# Tuning a minibinder against a response regulator receiver domain

The target is a response regulator receiver domain-containing protein from Desulfobacterales.

Target sequence: MDENNLQILVVDDDPEIVETISGMAELTGHEVTPFTDPYRAIQYFIKKPSDLVLTDLNMPHIDGFEMIKQMMSRRRTTRFILITGEKNSTTVFQARNLNVSELFFKPITFDQLEPAIDRVYKQKLYWVEKLKEVSRKTN

Starting binder: DPLVEMIVALKKAGYTKSAVLKELAKMVKEEAKEGGDPKELQREAMRHFEAGMERWKAEEAAKNLKNN

This is the structural model for those sequences.
Amino acid sequence: MDENNLQILVVDDDPEIVETISGMAELTGHEVTPFTDPYRAIQYFIKKPSDLVLTDLNMPHIDGFEMIKQMMSRRRTTRFILITGEKNSTTVFQARNLNVSELFFKPITFDQLEPAIDRVYKQKLYWVEKLKEVSRKTN
Amino acid sequence: DPLVEMIVALKKAGYTKSAVLKELAKMVKEEAKEGGDPKELQREAMRHFEAGMERWKAEEAAKNLKNN
């Protein structure tokens, strides 16, 4: 396992959707932790902040935007991809205002998801390499 | 197709979709170490997974609608 692989959190109240998205994300070779309960996802994130969160907005009992705001306040480098059934201009506006990395409407395909995950991964690798450059001694 | 048959067999054995995809991810990693393009291998695995799920669902539906 590549130690620079993404830690991916998947949150959606629908267990079948969580299972499908988590399986597709695992196929890309990254570490995936699924939740159907946004409160459990927040508790997990506080202990182990993720590189990437794949989440829906429309979940019972919690405002999905509030969950994202809480996670963003804990780790600013975490990237967010929304995968939602809320296909309307309000959703697009809200996602943009939160600086969510990408927005997809359900159903999502592997051909849409894999490149989105890869973009986050390449960004992480870029900054990992920059940190390695400053830790080396120059002869 | 042997890979589709394996996927259907795993579903019949009680594997979830996620568990099947996790097994496919392991196979992709091993093939990539031997020189394959990981992204092409992932897409091929996903196509076989989708074909396997469709076949498994059709076989389950046929069992529920079996006549006499």

All structures and outcomes here were computed rather than measured, and real binding may differ.

## 1. K29Q and Q42K

In the starting binder, K29 lay against target G29, and Q42 against target L27, T28 and F110. Swapping both greatly diminished predicted binding, so the start remained the parent. The variant could not be placed reliably on the target. A lysine at 42 may have sat poorly beside that largely nonpolar patch.

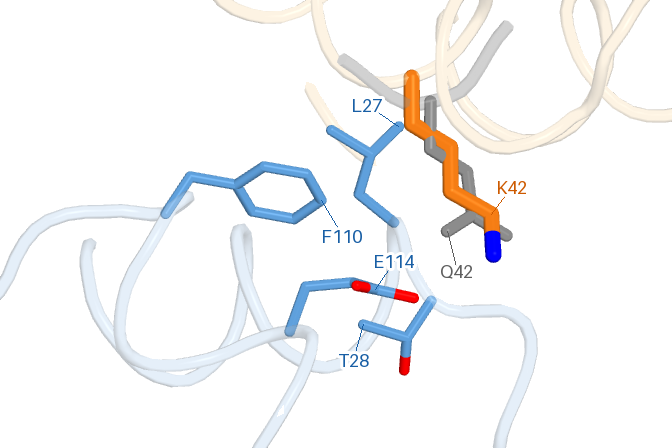
Q42K near target L27, T28 and F110, with the old side chain gray, the new one orange and target residues blue. Only one of the repeated predictions is pictured each time, with dashes for its possible hydrogen bonds; the text counts only contacts that most of the models share.

## 2. L24F, A25M and R43K

Binder L24 grazed target L27, A25 packed against it, and R43 touched target F110 while forming salt bridges to D111 and E114. The computed outcome was a heavy loss, with no dependable binding mode. The larger side chains may have crowded target L27, and lysine lacks arginine's broad, hydrogen-bonding guanidinium group.

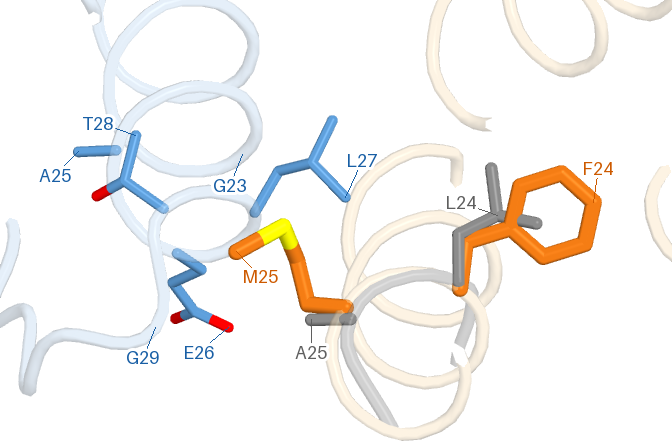
A25M and L24F overlaid on the parent's pose, near target G23, E26 and L27.

## 3. L21Q, R43Q and M46I

Binder L21 covered target G23, R43 paired with target D111 and E114, and M46 lay against target M24, L27 and F110. With these swaps, the modelled complex weakened sharply and its geometry became uncertain. Glutamine at 43 could not make salt bridges, though the polar residue at 21 or the branched one at 46 may have mattered as much.

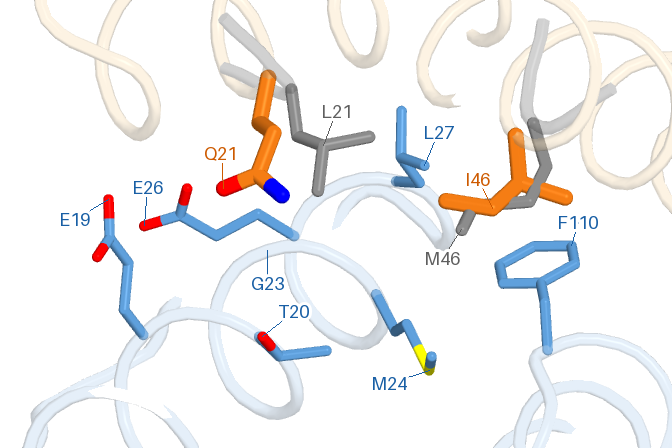
L21Q and M46I near target G23, M24, L27 and F110.

## 4. K17R, K22R and A25S

Binder K17 made a salt bridge to target E16 and a backbone hydrogen bond to E19, while K22 and A25 rested on target E26 and L27, respectively. Computationally, the variant bound far less favorably than the parent. It found no convincing position, and the old contacts do not explain why such conservative swaps cost so much.

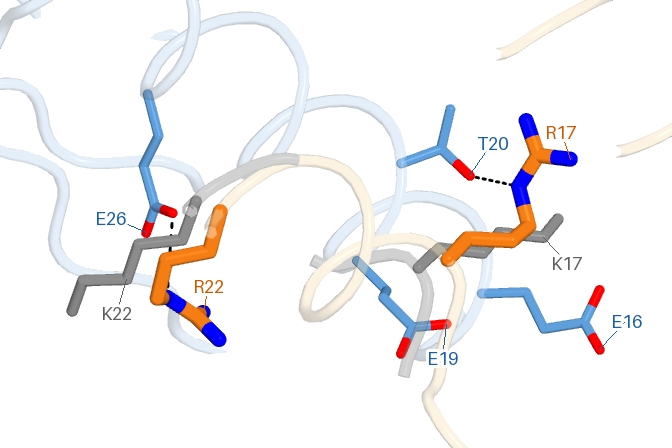
K17R and K22R near target E16, E19 and E26.

## 5. K17Y and S18H

Binder K17 and S18 both leaned on target E19, with K17 also paired to target E16. The swaps were predicted to help binding, and the variant became the parent.

Y17 gave up the salt bridge and packed on target E19 and T20. H18 reached across target E19, S22, G23 and E26, hydrogen-bonding to E26 and, through backbone, to E19. Binder A25 also met target E26. The rings probably covered this helix better, although their contributions cannot be separated.

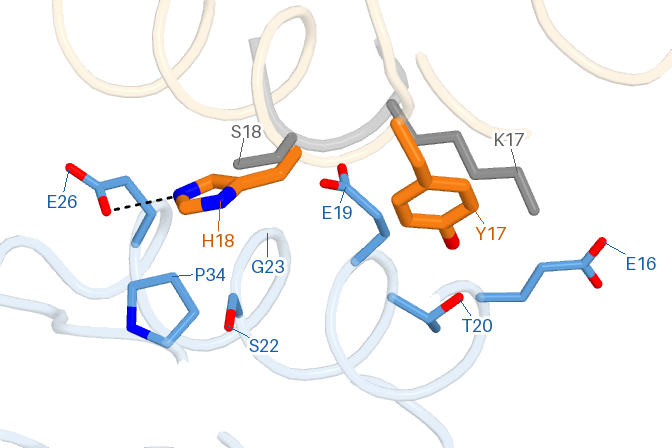
S18H and K17Y near target E19, T20, S22, G23 and E26.

## 6. L24I, Q42E and M46Q

Binder L24 skimmed target L27, and M46 sat on target M24, L27 and F110. Q42, alongside it, now also hydrogen-bonded to the backbone of target T28. Relative to the parent, these swaps lowered predicted affinity steeply and left no reliable pose. Glutamate would bring negative charge toward an acidic target, and glutamine at 46 would put an amide on nonpolar surface.

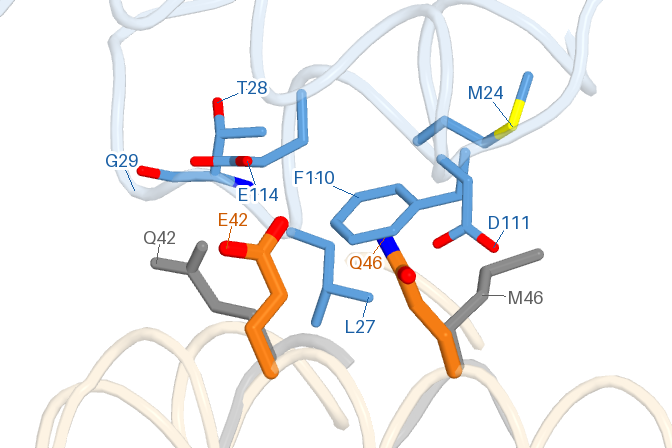
Q42E and M46Q overlaid on the parent's pose, near target M24, L27, T28 and F110.

## 7. Y17K, H18T and L21E

Binder Y17 packed on target E19 and T20, H18 spanned the target helix from E19 to E26, and L21 covered target G23. Predicted binding was much diminished, and the placement was unresolved. Losing both rings likely reduced packing, while a glutamate at 21 could have been repelled by target E19 and E26.

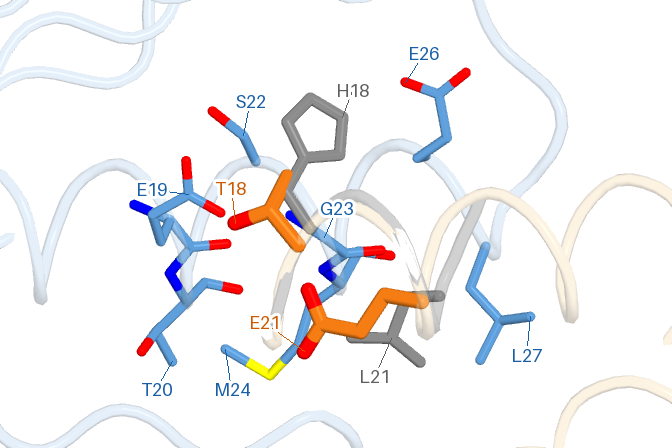
H18T and L21E overlaid on the parent's pose, near target E19, G23 and E26.

## 8. L21W and Q42L

Binder L21 faced target G23, and Q42 combined packing on target L27, T28 and F110 with its hydrogen bond to T28. The modelled result was a large loss, with no trustworthy complex. Tryptophan may have been too bulky where the helices approach, and leucine had no side-chain hydrogen bond to offer.

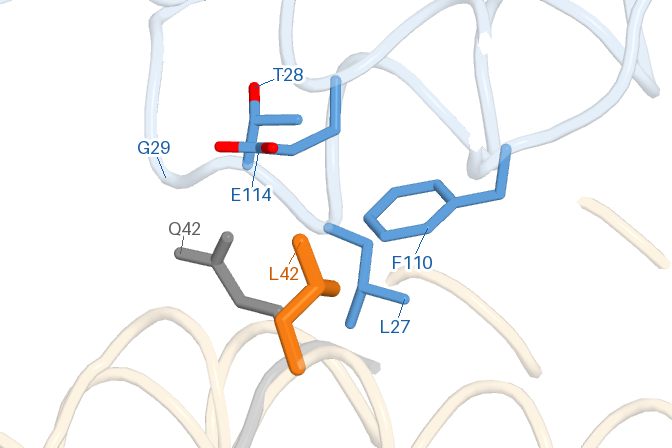
Q42L overlaid on the parent's pose, near target L27, T28 and F110.

## 9. K39Y and R43K

Binder K39 formed a salt bridge to target D118, close to the like-charged target K122. In this parent, R43 only brushed target F110, D111 and E114. The swaps weakened the predicted complex considerably.

Y39 packed on target F110 and E114, and K43 on F110, but the salt bridge disappeared, as did binder Q42's hydrogen bond to target T28. The added packing apparently did not repay those polar contacts.

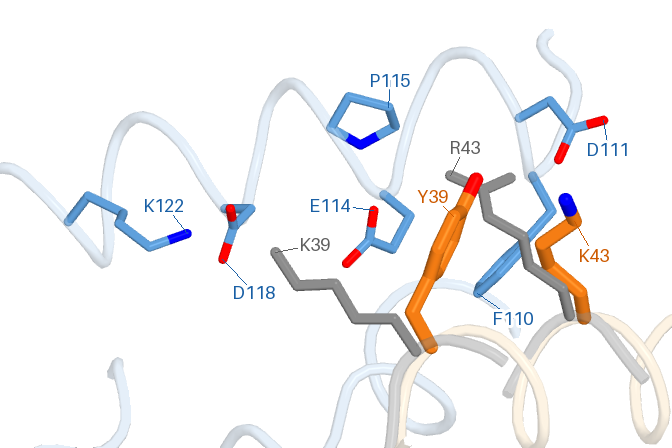
K39Y and R43K near target F110, D111, E114, D118 and K122.

## 10. K11F, L21G and M46F

Binder K11 had no lasting target contact, L21 lay on target G23, and M46 on target M24, L27 and F110. In the model, this variant bound more favorably than the parent and replaced it.

F11 stayed clear of the target, G21 only grazed it, and F46 kept methionine's partners. Binder L24 settled onto target L27, and Y17 reached target E16. H18 traded packing on target E19 and G23 for a hydrogen bond to the backbone of target V32, while binder A25 left target E26. Less bulk at 21 and a rigid ring at 46 may together have allowed a snugger fit.

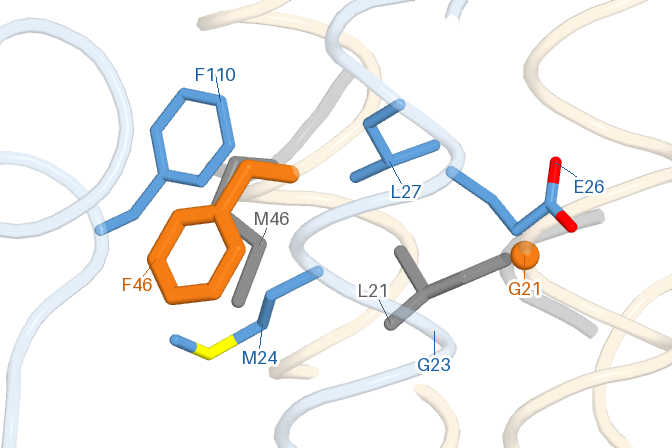
M46F and L21G near target G23, M24, L27 and F110.

## 11. Y17W, L24W and F46Y

Binder Y17 touched target E16, E19 and T20, L24 touched target L27, and F46 occupied the target's M24, L27 and F110 patch. The swaps were predicted to hinder binding severely, and no clear binding mode emerged. The tryptophans may not have fitted, or the hydroxyl at 46 may have lacked a polar partner.

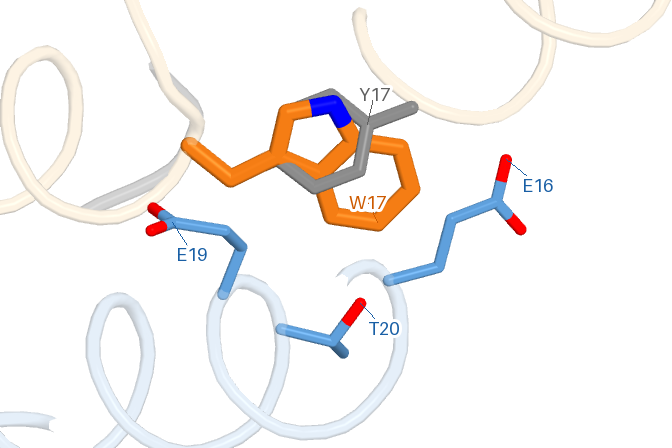
Y17W near target E16, E19 and T20.

## 12. H18R, E23I and F46H

Binder H18 packed on target S22, E26 and P34 and hydrogen-bonded to E19, E26 and V32. Binder E23 made no steady contact, and F46 lay on the nonpolar patch. Computed affinity fell far below the parent's.

R18 kept histidine's partners and formed a salt bridge to target E26, I23 stayed off the target, and H46 touched the same patch. Binder A25 replaced L24 against target L27, and Y17 left target E16. With so much preserved, the polarity of H46 is a plausible but unproven cause.

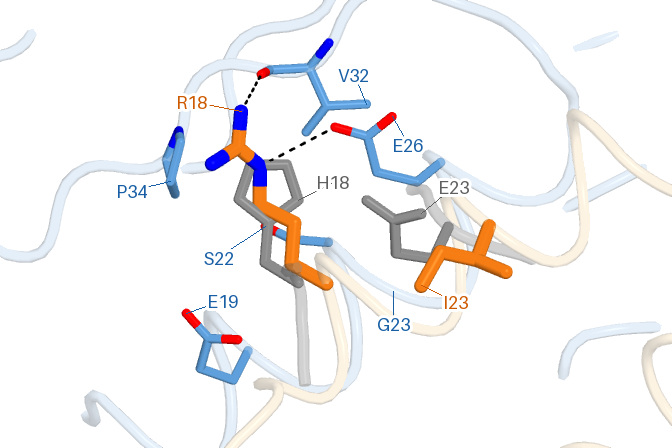
H18R and E23I, with target E19, S22, E26, V32 and P34.

## 13. L24I and Q42N

Binder L24 and Q42 both packed on target L27, and Q42 also on target T28. Predicted binding was strongly diminished by the pair. I24 still met L27, but N42 packed only on target F110. Binder Y17 and M53 lost target E16 and T20, respectively. Asparagine was perhaps too short to stand in for glutamine.

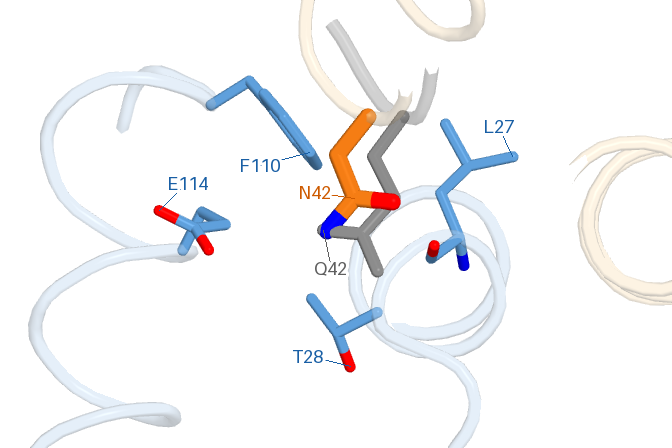
Q42N near target L27, T28 and F110.

## 14. L24R, K39L and A45V

Binder L24 rested on target L27, A45 just brushed it, and K39 made salt bridges to target E114 and D118. The computed outcome was a major loss, without a credible pose. The swaps would put a charge beside a leucine and remove one from beside a pair of acids, either of which could have been costly.

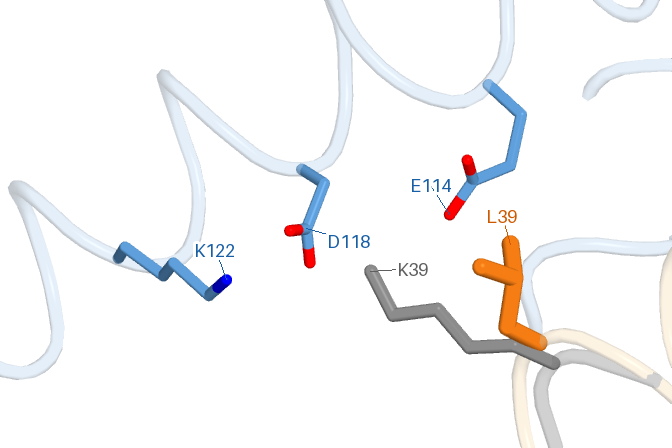
K39L overlaid on the parent's pose, near target E114, D118 and K122.

## 15. H18N, G21Y and M53T

Binder H18 held its hydrogen bonds to target E19, E26 and V32, G21 skimmed target G23, E26 and L27, and M53 packed on target T20. With these swaps, the modelled complex weakened drastically and had no well-defined arrangement. Tyrosine at 21, like tryptophan earlier, may have wedged the helices apart.

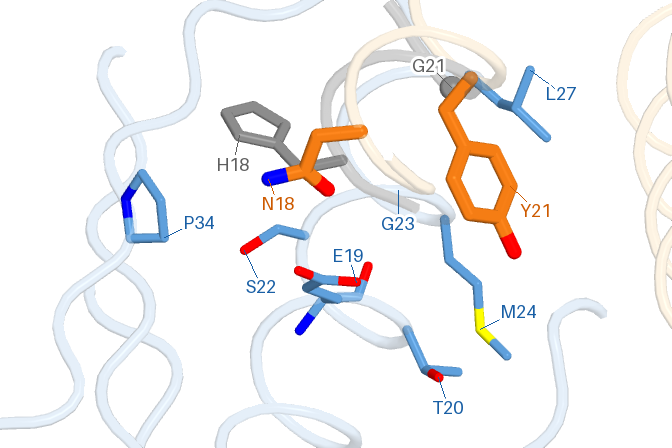
H18N and G21Y near target E19, S22, G23 and L27.

## 16. H18A, F46M and H48A

Binder H18 stretched toward target E26, V32 and P34, F46 covered the nonpolar patch, and H48 had no regular target contact. The variant was computed to bind much less favorably than the parent.

A18 retained only packing on target S22 and the backbone hydrogen bond to E19. M46 touched the usual patch, and A48 stayed out of contact. Binder L24 and Q42 left target L27 as A25 met it, and Y17 left target E16. Since methionine had served earlier parents, the missing histidine at 18 is a reasonable suspect, though the return to methionine may also have hurt.

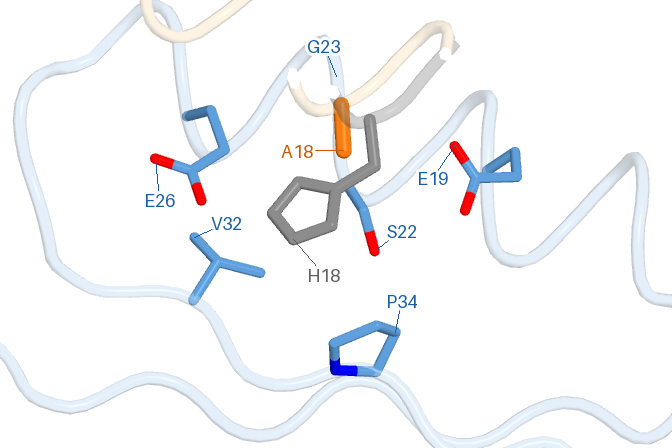
H18A near target E19, S22, E26, V32 and P34.

## 17. L24M and F46R

Binder L24 and F46 shared target L27, with F46 also against target M24 and F110. These swaps greatly hindered predicted binding and left the pose uncertain. Burying arginine's charge in that hydrophobic patch was probably the larger penalty.

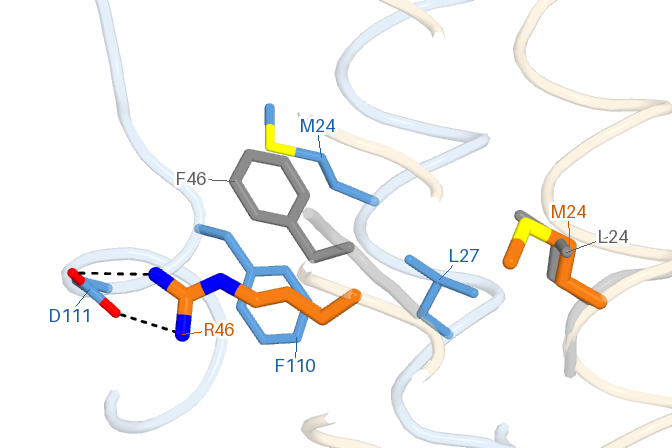
F46R and L24M near target M24, L27 and F110.

## 18. D1S, V28I and M53Y

Binder D1 and V28 had no persistent target contacts, while M53 touched target T20. The swaps raised predicted affinity above the parent's and were kept.

I28 reached target L27, whereas neither S1 nor Y53 held a steady contact. Binder Y17 shifted from target E16 to G23, H18 lost its hydrogen bond to target V32, and K57 lost a salt bridge to target E16. Isoleucine's extra carbon against L27 may have helped, but the contacts explain the gain only partly.

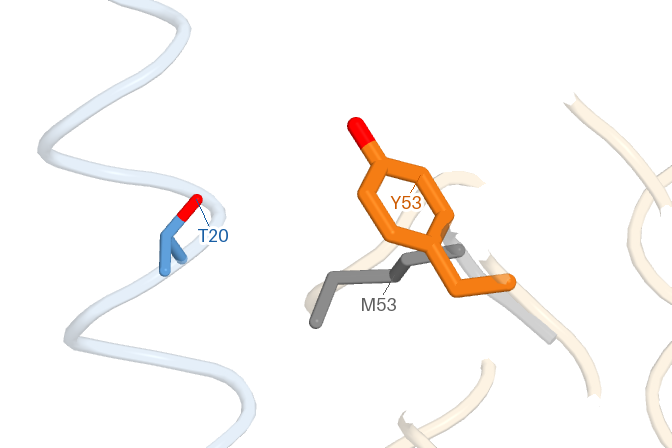
M53Y near target T20.

## The final design

Variant 18 was the best overall, with a confidently modelled interface and far better predicted binding than the start. It carried D1S, K11F, K17Y, S18H, L21G, V28I, M46F and M53Y.

Final binder: SPLVEMIVALFKAGYTYHAVGKELAKMIKEEAKEGGDPKELQREAFRHFEAGYERWKAEEAAKNLKNN

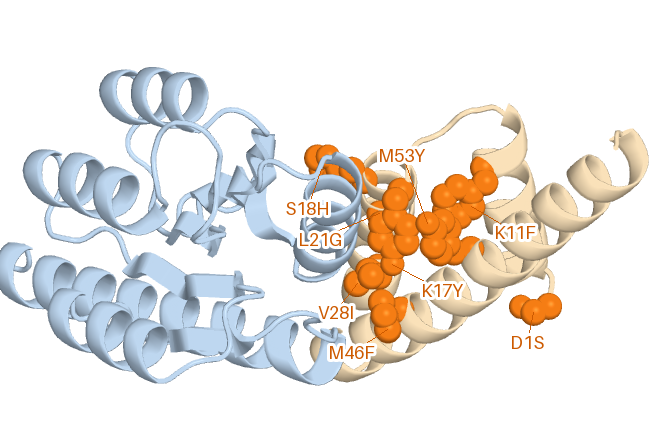
The final complex, with the target pale blue, the binder pale orange and side chains that differ from the start as orange spheres.

## What this target wants

The predictions favor hydrophobic cover over target M24, L27 and F110, supplied by binder F46, L24 and I28. They also favor glutamine at binder position 42, against target L27, T28 and F110; every variant that replaced it fared much worse.

Along the target helix from E19 to E26, the preferred binder residues were tyrosine at 17 for packing and histidine at 18 for both packing and hydrogen bonds. Binder T16 and K22 supported them at target E19 and E26, and F49 covered target G23. Glycine at binder position 21 belonged to the best designs, with leucine tolerated earlier. Lysine at 39 suited target D118, and arginine at 43 stayed in every parent, though it was not a firm contact in the end.

The predictions argue against polar or charged side chains at binder position 46, aromatic or long polar ones at 21, replacing leucine at 24, and removing the charge at 39. Because every variant combined swaps, these preferences are inferences from the overall pattern.